User: What is the target, and where does the binder sit on it?

Model: The target is calmodulin-2, an animal calcium sensor. The site spans both of its lobes, where hydrophobic patches are bordered by glutamates. All structures and binding effects described here come from computation rather than measurement.

User: The target sequence is: MADQLTEEQIAEFKEAFSLFDKDGDGTITTKELGTVMRSLGQNPTEAELQDMINEVDADGNGTIDFPEFLTMMARKMKDTDSEEEIREAFRVFDKDGNGFISAAELRHVMTNLGEKLTDEEVDEMVREADIDGDGQVNYEEFVEMMTSK

The starting minibinder, 85 residues long, is: MSILRKFLLIVLRIIRRFKRELKNSPKFDSDEFQVAYARLSIYEKRVERYISEVDNGLLNEEEKRKVFIALIYIAAYLVKVKAIL

Backbone model:
């Protein structure tokens, strides 16, 4: 049976792979492997990339098909889970690092991105995400979901 | 329109704007810009799927909350893209 990849993960891997499969022939170049992985949020070292290439490119033809890519991603996902990297992304909003995002923090970031939201819109956004009723967004459950805990 | 749908549309608009800016930059051939463009393309399709799910009534309240938080996570990445533009 296949590894523990979800259907959503496989679909996004296919989408990323397809962005670089210019011919539509089901392959990408080995030169593109690192870029495809980084587009999926992975951060392989040069040594890791070379090991992956050596494993799948035994013929030296410089291409990787999707089944080979999927197998590599399934193995990479098992070896590197980083709650801290995902949590660090949320620190764009959560200046205190307390695991919660306030309405003021959300409004500030959205304004920085060029979108001015009314106080009512921001408050409603926070209410939609606030399961505890404390007026803040708790993102720790999302971090756990992203890392397959 | 629900607030979730408004947020989805806002995020989608920013993604599309940033993709145009990346592609039009003289730095577009750099690895950093190629990674950002591809990642935004993946997020664009994810947001479009979320909009479809909302419009077809396919999400319960727990799933809507998860989509909200996923959008916040995407917005955090948009801040990083803005910093390189």
């Amino acid at each position: 049976m296949a590894d523990q990849l979800t259907e959503e993960q496989i679909a996004e891997f296919k989408e990323a792979f397809s962005l670089f499969d210019k011919d539509g022939d089901g392959t990408i170049t080995t030169k593109e492997l690192g870029t495809v992985m980084r587009s999926l949020g992975q951060n392989p070292t040069e040594a890791e990339l070379q090991d992956m290439i050596n494993e799948v490119d035994a013929d030296g033809n410089g291409t990787i098909d999707f089944p080979e890519f999927l197998t590599m991603m399934a193995r990479k996902m098992k070896d590197t889970d980083s709650e801290e990297e995902i949590r660090e992304a949320f620190r764009v909003f959560d200046k205190d690092g307390n695991g919660f995002i306030s309405a003021a923090e959300l409004r500030h970031v959205m304004t920085n991105l060029g979108e001015k939201l009314t106080d009512e819109e921001v408050d409603e956004m926070v209410r939609e995400a606030d399961i505890d009723g404390d007026g803040q967004v708790n993102y720790e459950e999302f971090v756990e979901m992203m890392t397959s805990k | 329109m629900s607030i979730l749908r408004k947020f989805l549309l806002i995020v989608l608009r920013i993604i599309r704007r940033f993709k145009r800016e990346l592609k039009n930059s003289p730095k577009f051939d750099s690895d950093e810009f190629q990674v950002a463009y591809a990642r935004l393309s993946i997020y664009e399709k994810r947001v479009e799927r979320y909009i479809s799910e909302v419009d077809n009534g396919l999400l319960n309240e727990e799933e809507k909350r998860k989509v909200f938080i996923a959008l916040i996570y995407i917005a955090a990445y948009l801040v990083k893209v803005k910093a390189i533009l």

How do they fit together?

Model: Binder helix 1 lies along the target's Met110, Leu113, Glu115 and Met125. Helix 2 meets the N-terminal lobe, between target Glu12 and Ser39. Helix 3 rests in the C-terminal lobe, against target Phe90, Phe93 and Phe142. Each design makes changes to the best binder so far, the incumbent, and is compared with it.

User: What happens with aspartate 31 to asparagine and alanine 70 to glycine?

Model: The pair is predicted to be tolerated, with no real gain, so the start remains the incumbent. Neutral Asn31 keeps the hydrogen bond to target Thr35 but loses the salt bridge to Arg38, and Gly70 gives up most of the contact with target Phe142. Neither lost interaction seems essential.

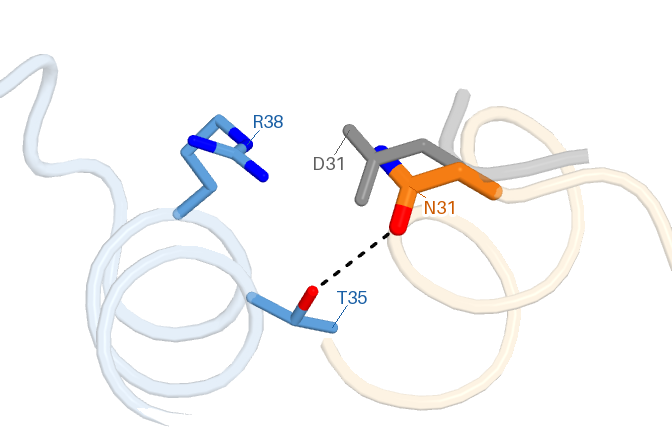
Aspartate 31 to asparagine, with the old side chain gray, the new one orange, and target Thr35 and Arg38 blue. Throughout, dashed lines are the polar contacts of just the one model drawn; the discussion ignores those that don't recur across predictions.

User: And isoleucine 14 to alanine with valine 35 to glutamine?

Model: This design is predicted to bind far worse. Ile14 lies against target Leu113 and Glu115, whereas alanine only grazes the latter. Gln35 hydrogen-bonds to the backbone of target Arg38 but leaves Thr35, and binder Asp31 loses its links to both. Reduced hydrophobic packing at either changed position could be responsible.

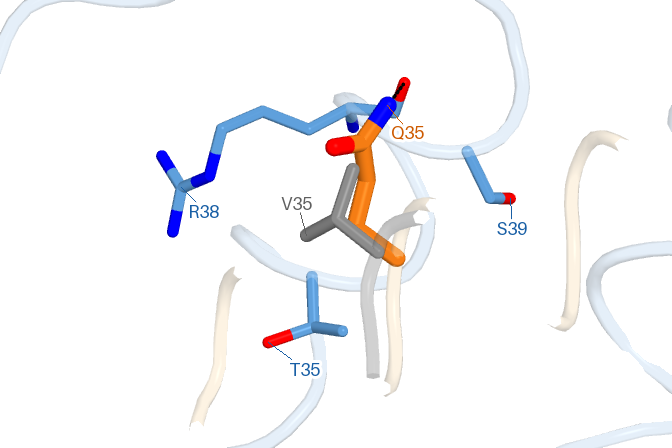
Valine 35 to glutamine, beside target Thr35, Arg38 and Ser39.

User: What about valine 35 to tyrosine and isoleucine 42 to leucine?

Model: The predicted effect is negative. Bulky Tyr35 meets target Met1 instead of Thr35 and Arg38, while Leu42 loses isoleucine's hold on target Glu12 and Ala16. Binder Ala38 also leaves target Phe20, suggesting that helix 2 needs particular side-chain shapes to sit well.

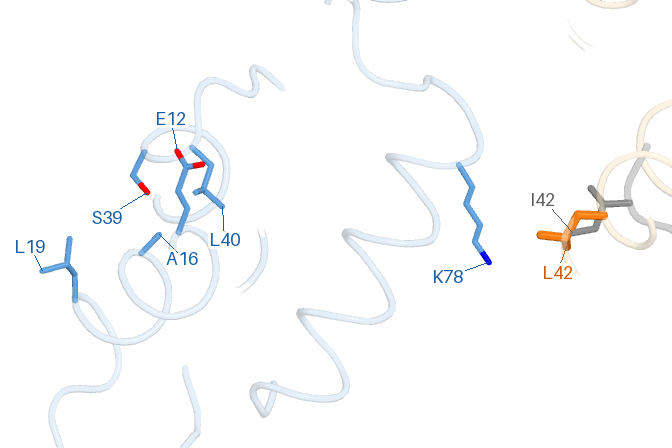
Isoleucine 42 to leucine, with target Glu12, Ala16, Leu19 and Leu40.

User: How do isoleucine 69 to histidine and isoleucine 72 to phenylalanine fare?

Model: They are predicted to improve binding, and both enter the incumbent. Phe72 retains the contacts with target Phe90, Phe93 and Val137 and reaches further into the hydrophobic pocket, to Ile101 and Leu106. His69 keeps target Phe142 but releases Phe90, Val137 and Tyr139. Nearby, target Glu141 loses both a repulsion from binder Glu62 and a salt bridge with binder Arg65. Neither change can be credited alone.

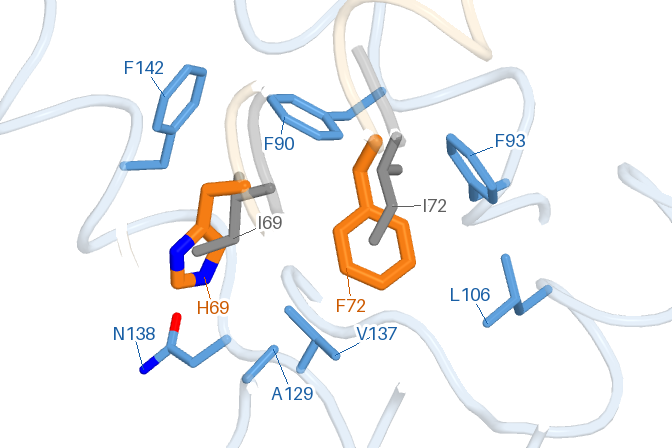
Isoleucine 69 to histidine and isoleucine 72 to phenylalanine, among target Phe90, Phe93, Leu106 and Phe142.

User: What of phenylalanine 7 to lysine and tyrosine 73 to phenylalanine?

Model: Together they are predicted to be very damaging. Phe7 sits against target Met110 and Met125, and lysine keeps only Met125. Phe73 trades target Phe90 for Glu85 and Met146. Methionines suit aromatic partners, so a charge replacing the ring at position 7 is a plausible cause.

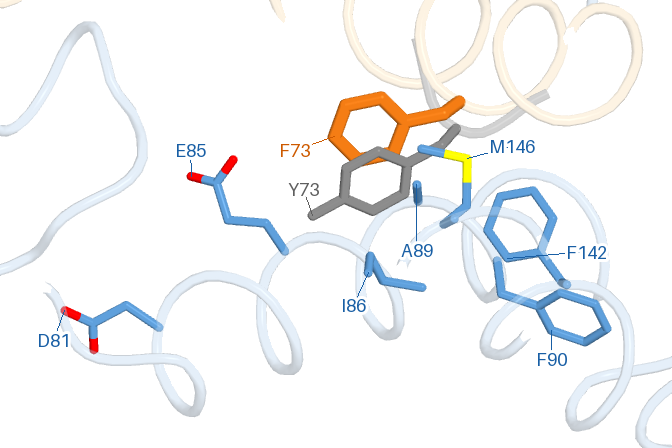
Tyrosine 73 to phenylalanine, near target Glu85, Ile86, Phe90 and Met146.

User: And isoleucine 3 to lysine with phenylalanine 68 to lysine?

Model: These are predicted to impair binding. Lys3 forms a salt bridge with target Glu120, and Lys68 with target Glu128, but both lose contact with the target's Met125. Pairing charges apparently fails to repay the lost hydrophobic packing.

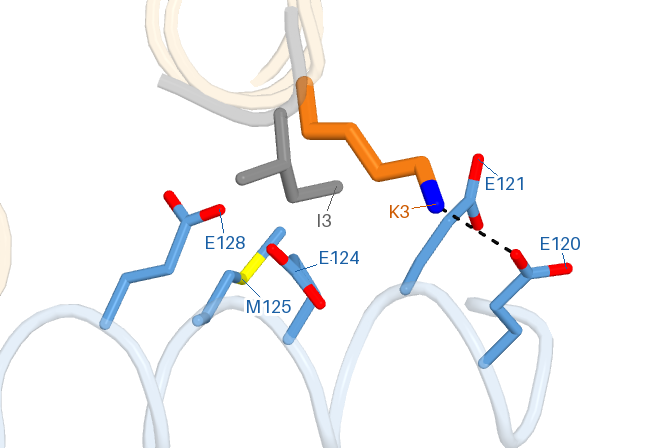
Isoleucine 3 to lysine, with target Glu120, Glu124 and Met125.

User: What do arginine 65 to tryptophan and alanine 76 to glutamine do?

Model: Their predicted effect is strongly negative. Trp65 leaves target Ala129, keeps Ile131 and adds Glu141, Phe142 and Met145. Gln76 touches target Ala89 and Val92, as alanine does. The contacts offer no clear explanation, though a longer polar side chain may fit poorly against those nonpolar residues.

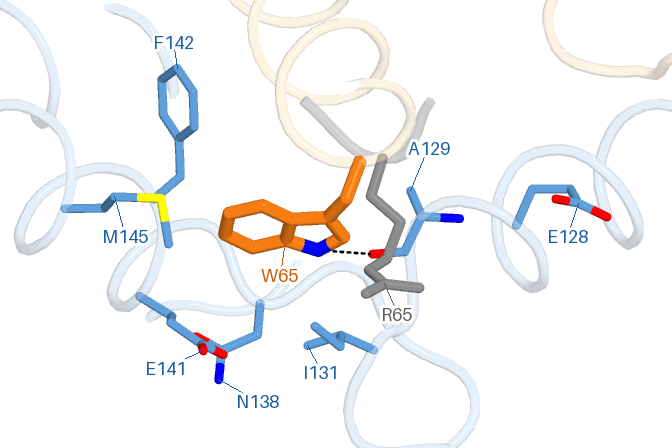
Arginine 65 to tryptophan, beside target Ile131, Glu141, Phe142 and Met145.

User: How about arginine 39 to threonine and valine 79 to tyrosine?

Model: The design is predicted to bind worse. Shorter Thr39 scarcely reaches target Ser39, which arginine rests against. Tyr79 keeps target Val92 but exchanges Leu113 for Val109 and Asn112, and binder Ala76 loses target Ala89. The large ring may be nudging helix 3 out of place.

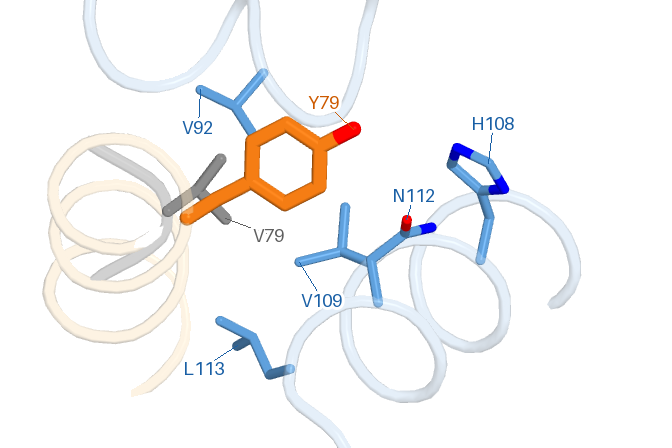
Valine 79 to tyrosine, among target Val92, Val109, Asn112 and Leu113.

User: What follows from arginine 17 to glycine, aspartate 31 to serine and arginine 65 to lysine?

Model: The predicted effect is about neutral, and the incumbent stays. Gly17 loses a salt bridge to target Glu115 and a hydrogen bond to the Leu113 backbone. Ser31 only brushes target Thr35 and Arg38. Lys65 replaces packing against target Ala129 and Ile131 with hydrogen bonds to the Glu128 and Asp130 backbone. The lost polar links may be minor, or offset by new ones.

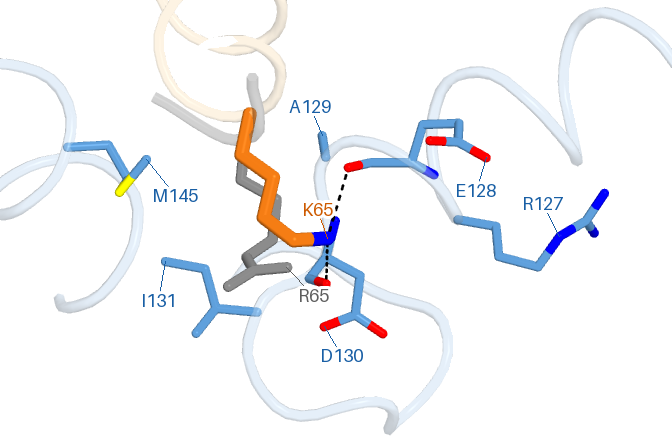
Arginine 65 to lysine, near target Glu128, Ala129, Asp130 and Ile131.

User: And phenylalanine 7 to isoleucine with arginine 46 to valine?

Model: That combination is predicted to be harmful. Ile7 keeps target Met125 and gains Glu121 but, like lysine, misses Met110. Val46 cannot form arginine's salt bridge with target Glu12. Either loss could matter.

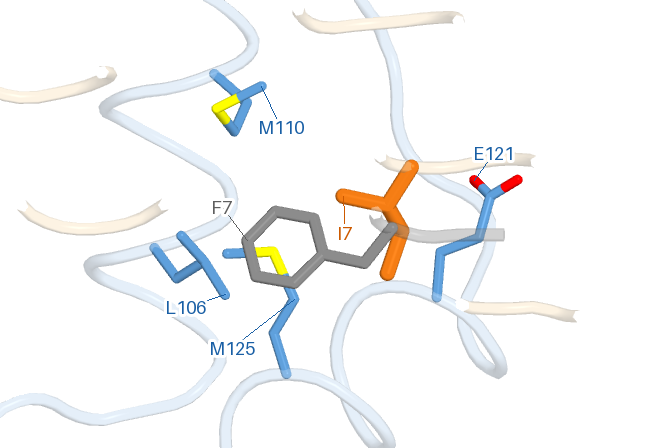
Phenylalanine 7 to isoleucine, with target Met110, Glu121 and Met125.

User: What about isoleucine 14 to histidine, lysine 66 to isoleucine and alanine 76 to methionine?

Model: They are predicted to impair binding severely. His14 keeps target Leu113 and Glu115, adding a hydrogen bond to the latter, and Ile66 still meets target Met145. Met76, however, moves from target Ala89 and Val92 to Phe90, Phe93 and Ile101, while binder Phe72 loses Phe93. The methionine may compete with that ring for the pocket.

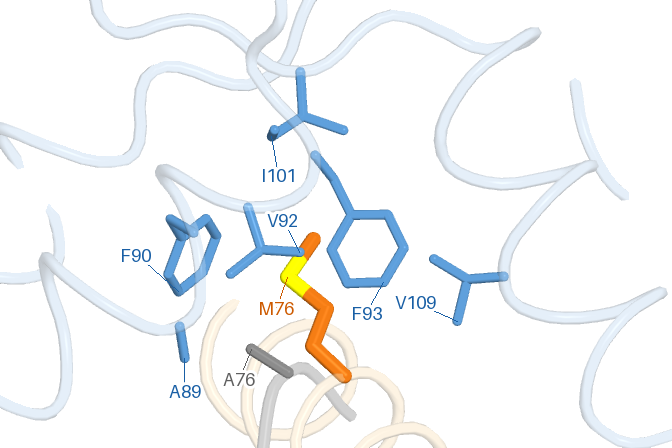
Alanine 76 to methionine, among target Ala89, Phe90, Val92, Phe93 and Ile101.

User: How do aspartate 31 to glutamate and phenylalanine 72 to leucine compare?

Model: They are predicted to be harmless but bring no advantage, so neither is kept. Glu31 preserves the bonds to target Thr35 and Arg38. Leu72 retains only target Phe93 among the ring's partners. The ring's wider reach therefore seems dispensable, which cautions against giving it sole credit for the earlier gain.

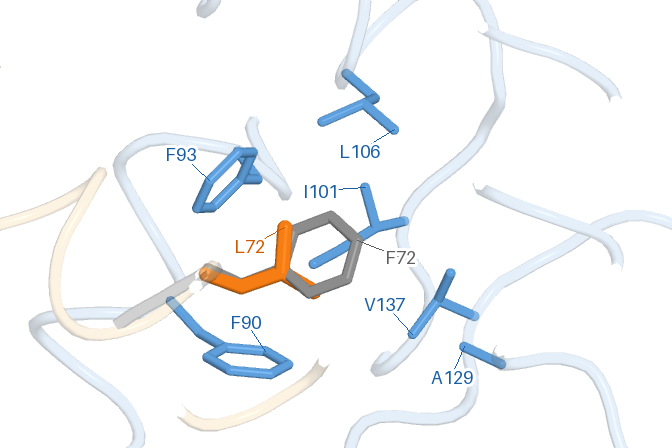
Phenylalanine 72 to leucine, with target Phe90, Phe93, Ile101, Leu106 and Val137.

User: What happens with glutamine 34 to serine, arginine 39 to histidine and alanine 76 to aspartate?

Model: This design is predicted to bind much worse. Ser34 loses only glancing contacts with target Phe20 and Thr35, and His39 still meets target Ser39. Asp76 keeps target Ala89 but loses Val92. A negative charge on a nonpolar patch of an acidic protein is the likeliest problem.

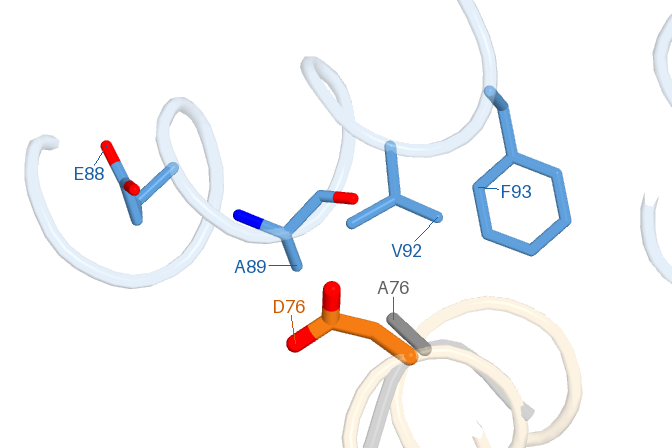
Alanine 76 to aspartate, beside target Glu88, Ala89, Val92 and Phe93.

User: And arginine 46 to asparagine, arginine 65 to tyrosine and lysine 66 to tyrosine?

Model: The set is predicted to be damaging. Tyr65 adds contact with target Met145 and a hydrogen bond to Glu141, while Tyr66 shifts from target Met145 to Phe142. Asn46 gives up the salt bridge to target Glu12, which may outweigh those additions.

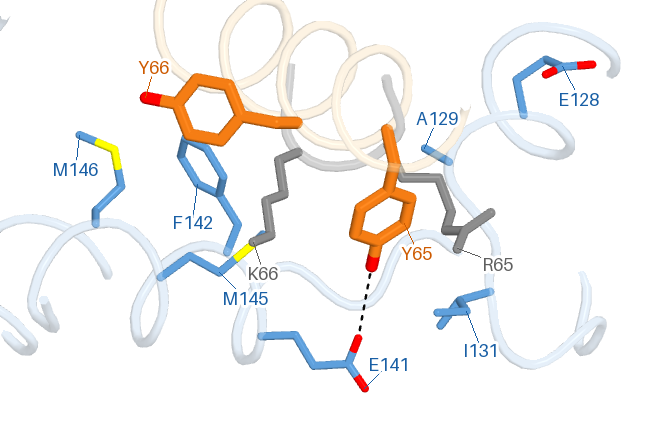
Arginine 65 to tyrosine and lysine 66 to tyrosine, near target Glu141, Phe142 and Met145.

User: What of lysine 6 to glutamine, arginine 46 to aspartate and phenylalanine 68 to lysine?

Model: Here the predicted effect is sharply negative. Gln6 loses a salt bridge to target Glu121, and Asp46 turns attraction to target Glu12 into repulsion. Lys68 keeps the ring's neighbors and bonds to target Glu128, but that apparently cannot compensate.

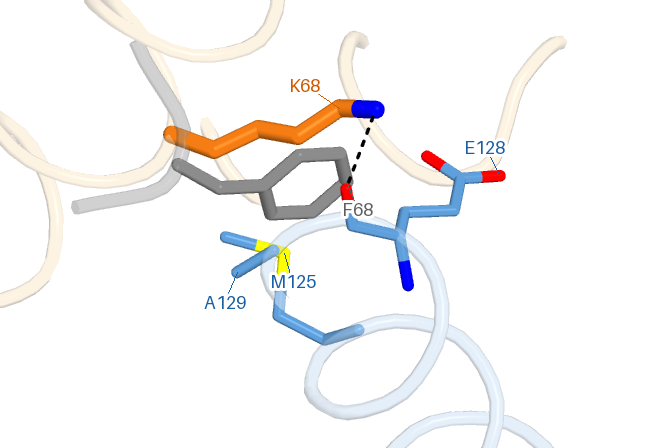
Phenylalanine 68 to lysine, with target Met125, Glu128 and Ala129.

User: How about isoleucine 42 to valine and tyrosine 73 to phenylalanine?

Model: The pair is predicted to be advantageous and joins the incumbent. Ile42 touches target Glu12 and Leu40 in the outgoing incumbent, whereas the smaller, similarly branched valine nestles against Glu12, Glu15 and Ala16. Phe73, lacking the hydroxyl, keeps target Ile86 and Ala89 and again trades Phe90 for Glu85 and Met146. Binder Lys80 gains a salt bridge to target Glu88. Since Phe73 also accompanies Lys7 in an earlier design, that lysine now looks more likely to explain the setback there.

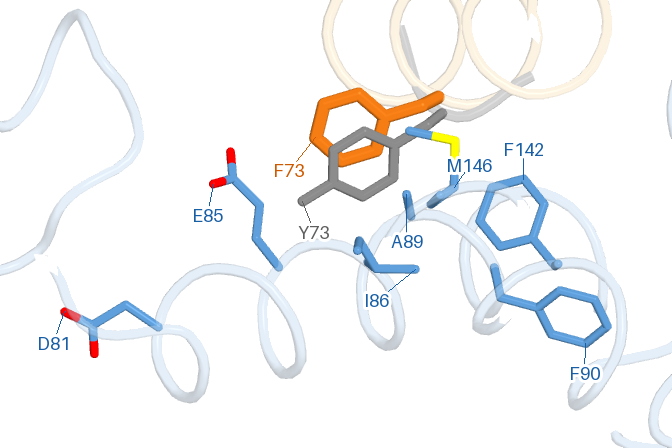
Tyrosine 73 to phenylalanine, among target Glu85, Ile86, Ala89 and Met146.

User: What do arginine 13 to lysine, glutamate 62 to tyrosine and alanine 75 to serine do?

Model: Together they are predicted to be helpful, and all are kept. Lys13 preserves the salt bridge to target Glu115, and Ser75, like alanine, only skims target Phe93, Met110 and Leu113. Where Glu62 hardly reaches target Met145, Tyr62 lies against it and hydrogen-bonds to Ser148. That ring, which also removes a negative charge, is the most plausible contributor, though it is not tested alone.

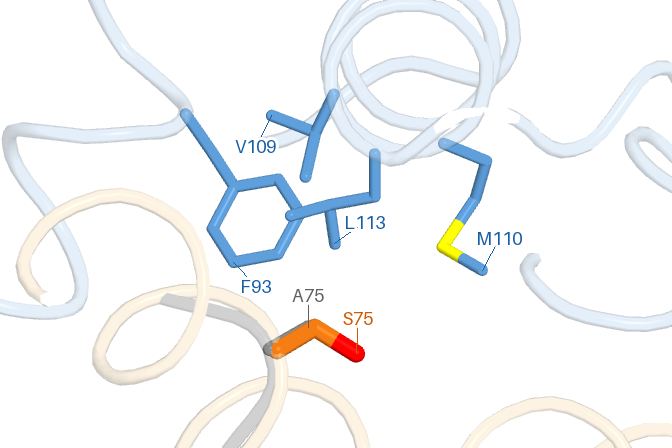
Alanine 75 to serine, near target Phe93, Val109, Met110 and Leu113.

User: Which design is best overall?

Model: The current incumbent, which carries Lys13, Val42, Tyr62, His69, Phe72, Phe73 and Ser75. It is predicted to bind far better than the start, and its interface is modelled with confidence.

Its sequence is: MSILRKFLLIVLKIIRRFKRELKNSPKFDSDEFQVAYARLSVYEKRVERYISEVDNGLLNEYEKRKVFHALFFISAYLVKVKAIL

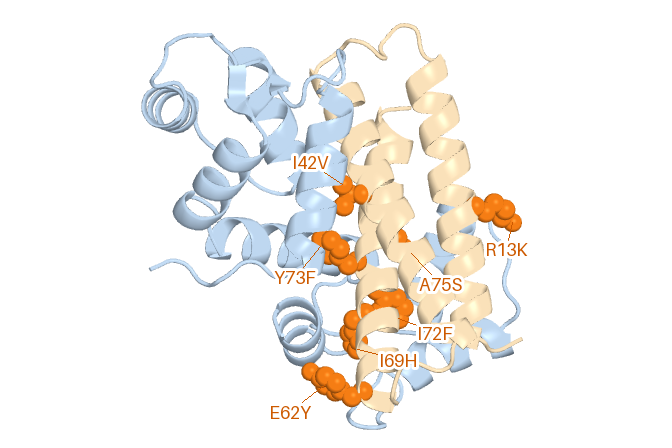
The whole final complex, with the target pale blue, the binder pale orange and side chains that differ from the start as orange spheres.

User: So what does this target want from a binder?

Model: The predictions favor a well-fitted hydrophobic core with positive charges facing particular glutamates. Because the changes come in groups, preferences at single positions are inferences.

Against the C-terminal lobe, they favor binder Phe7 on target Met110 and Met125, with nonpolar Ile3, Ile14 and Phe68 alongside. Binder position 72 suits phenylalanine or leucine, accompanied by His69, and aromatic rings at 62 and 73 suit target Met145 and Met146. Against the N-terminal lobe, they favor compact valines at binder positions 35 and 42, and Arg46 paired with target Glu12. The binder's polar contacts at 17 and 31 look more flexible.

The predictions argue against larger or charged replacements for binder Ala76, tyrosine at 35 or 79, and a neutral or acidic residue at 46. They also disfavor trading hydrophobic anchors for lysines, however acidic the target is.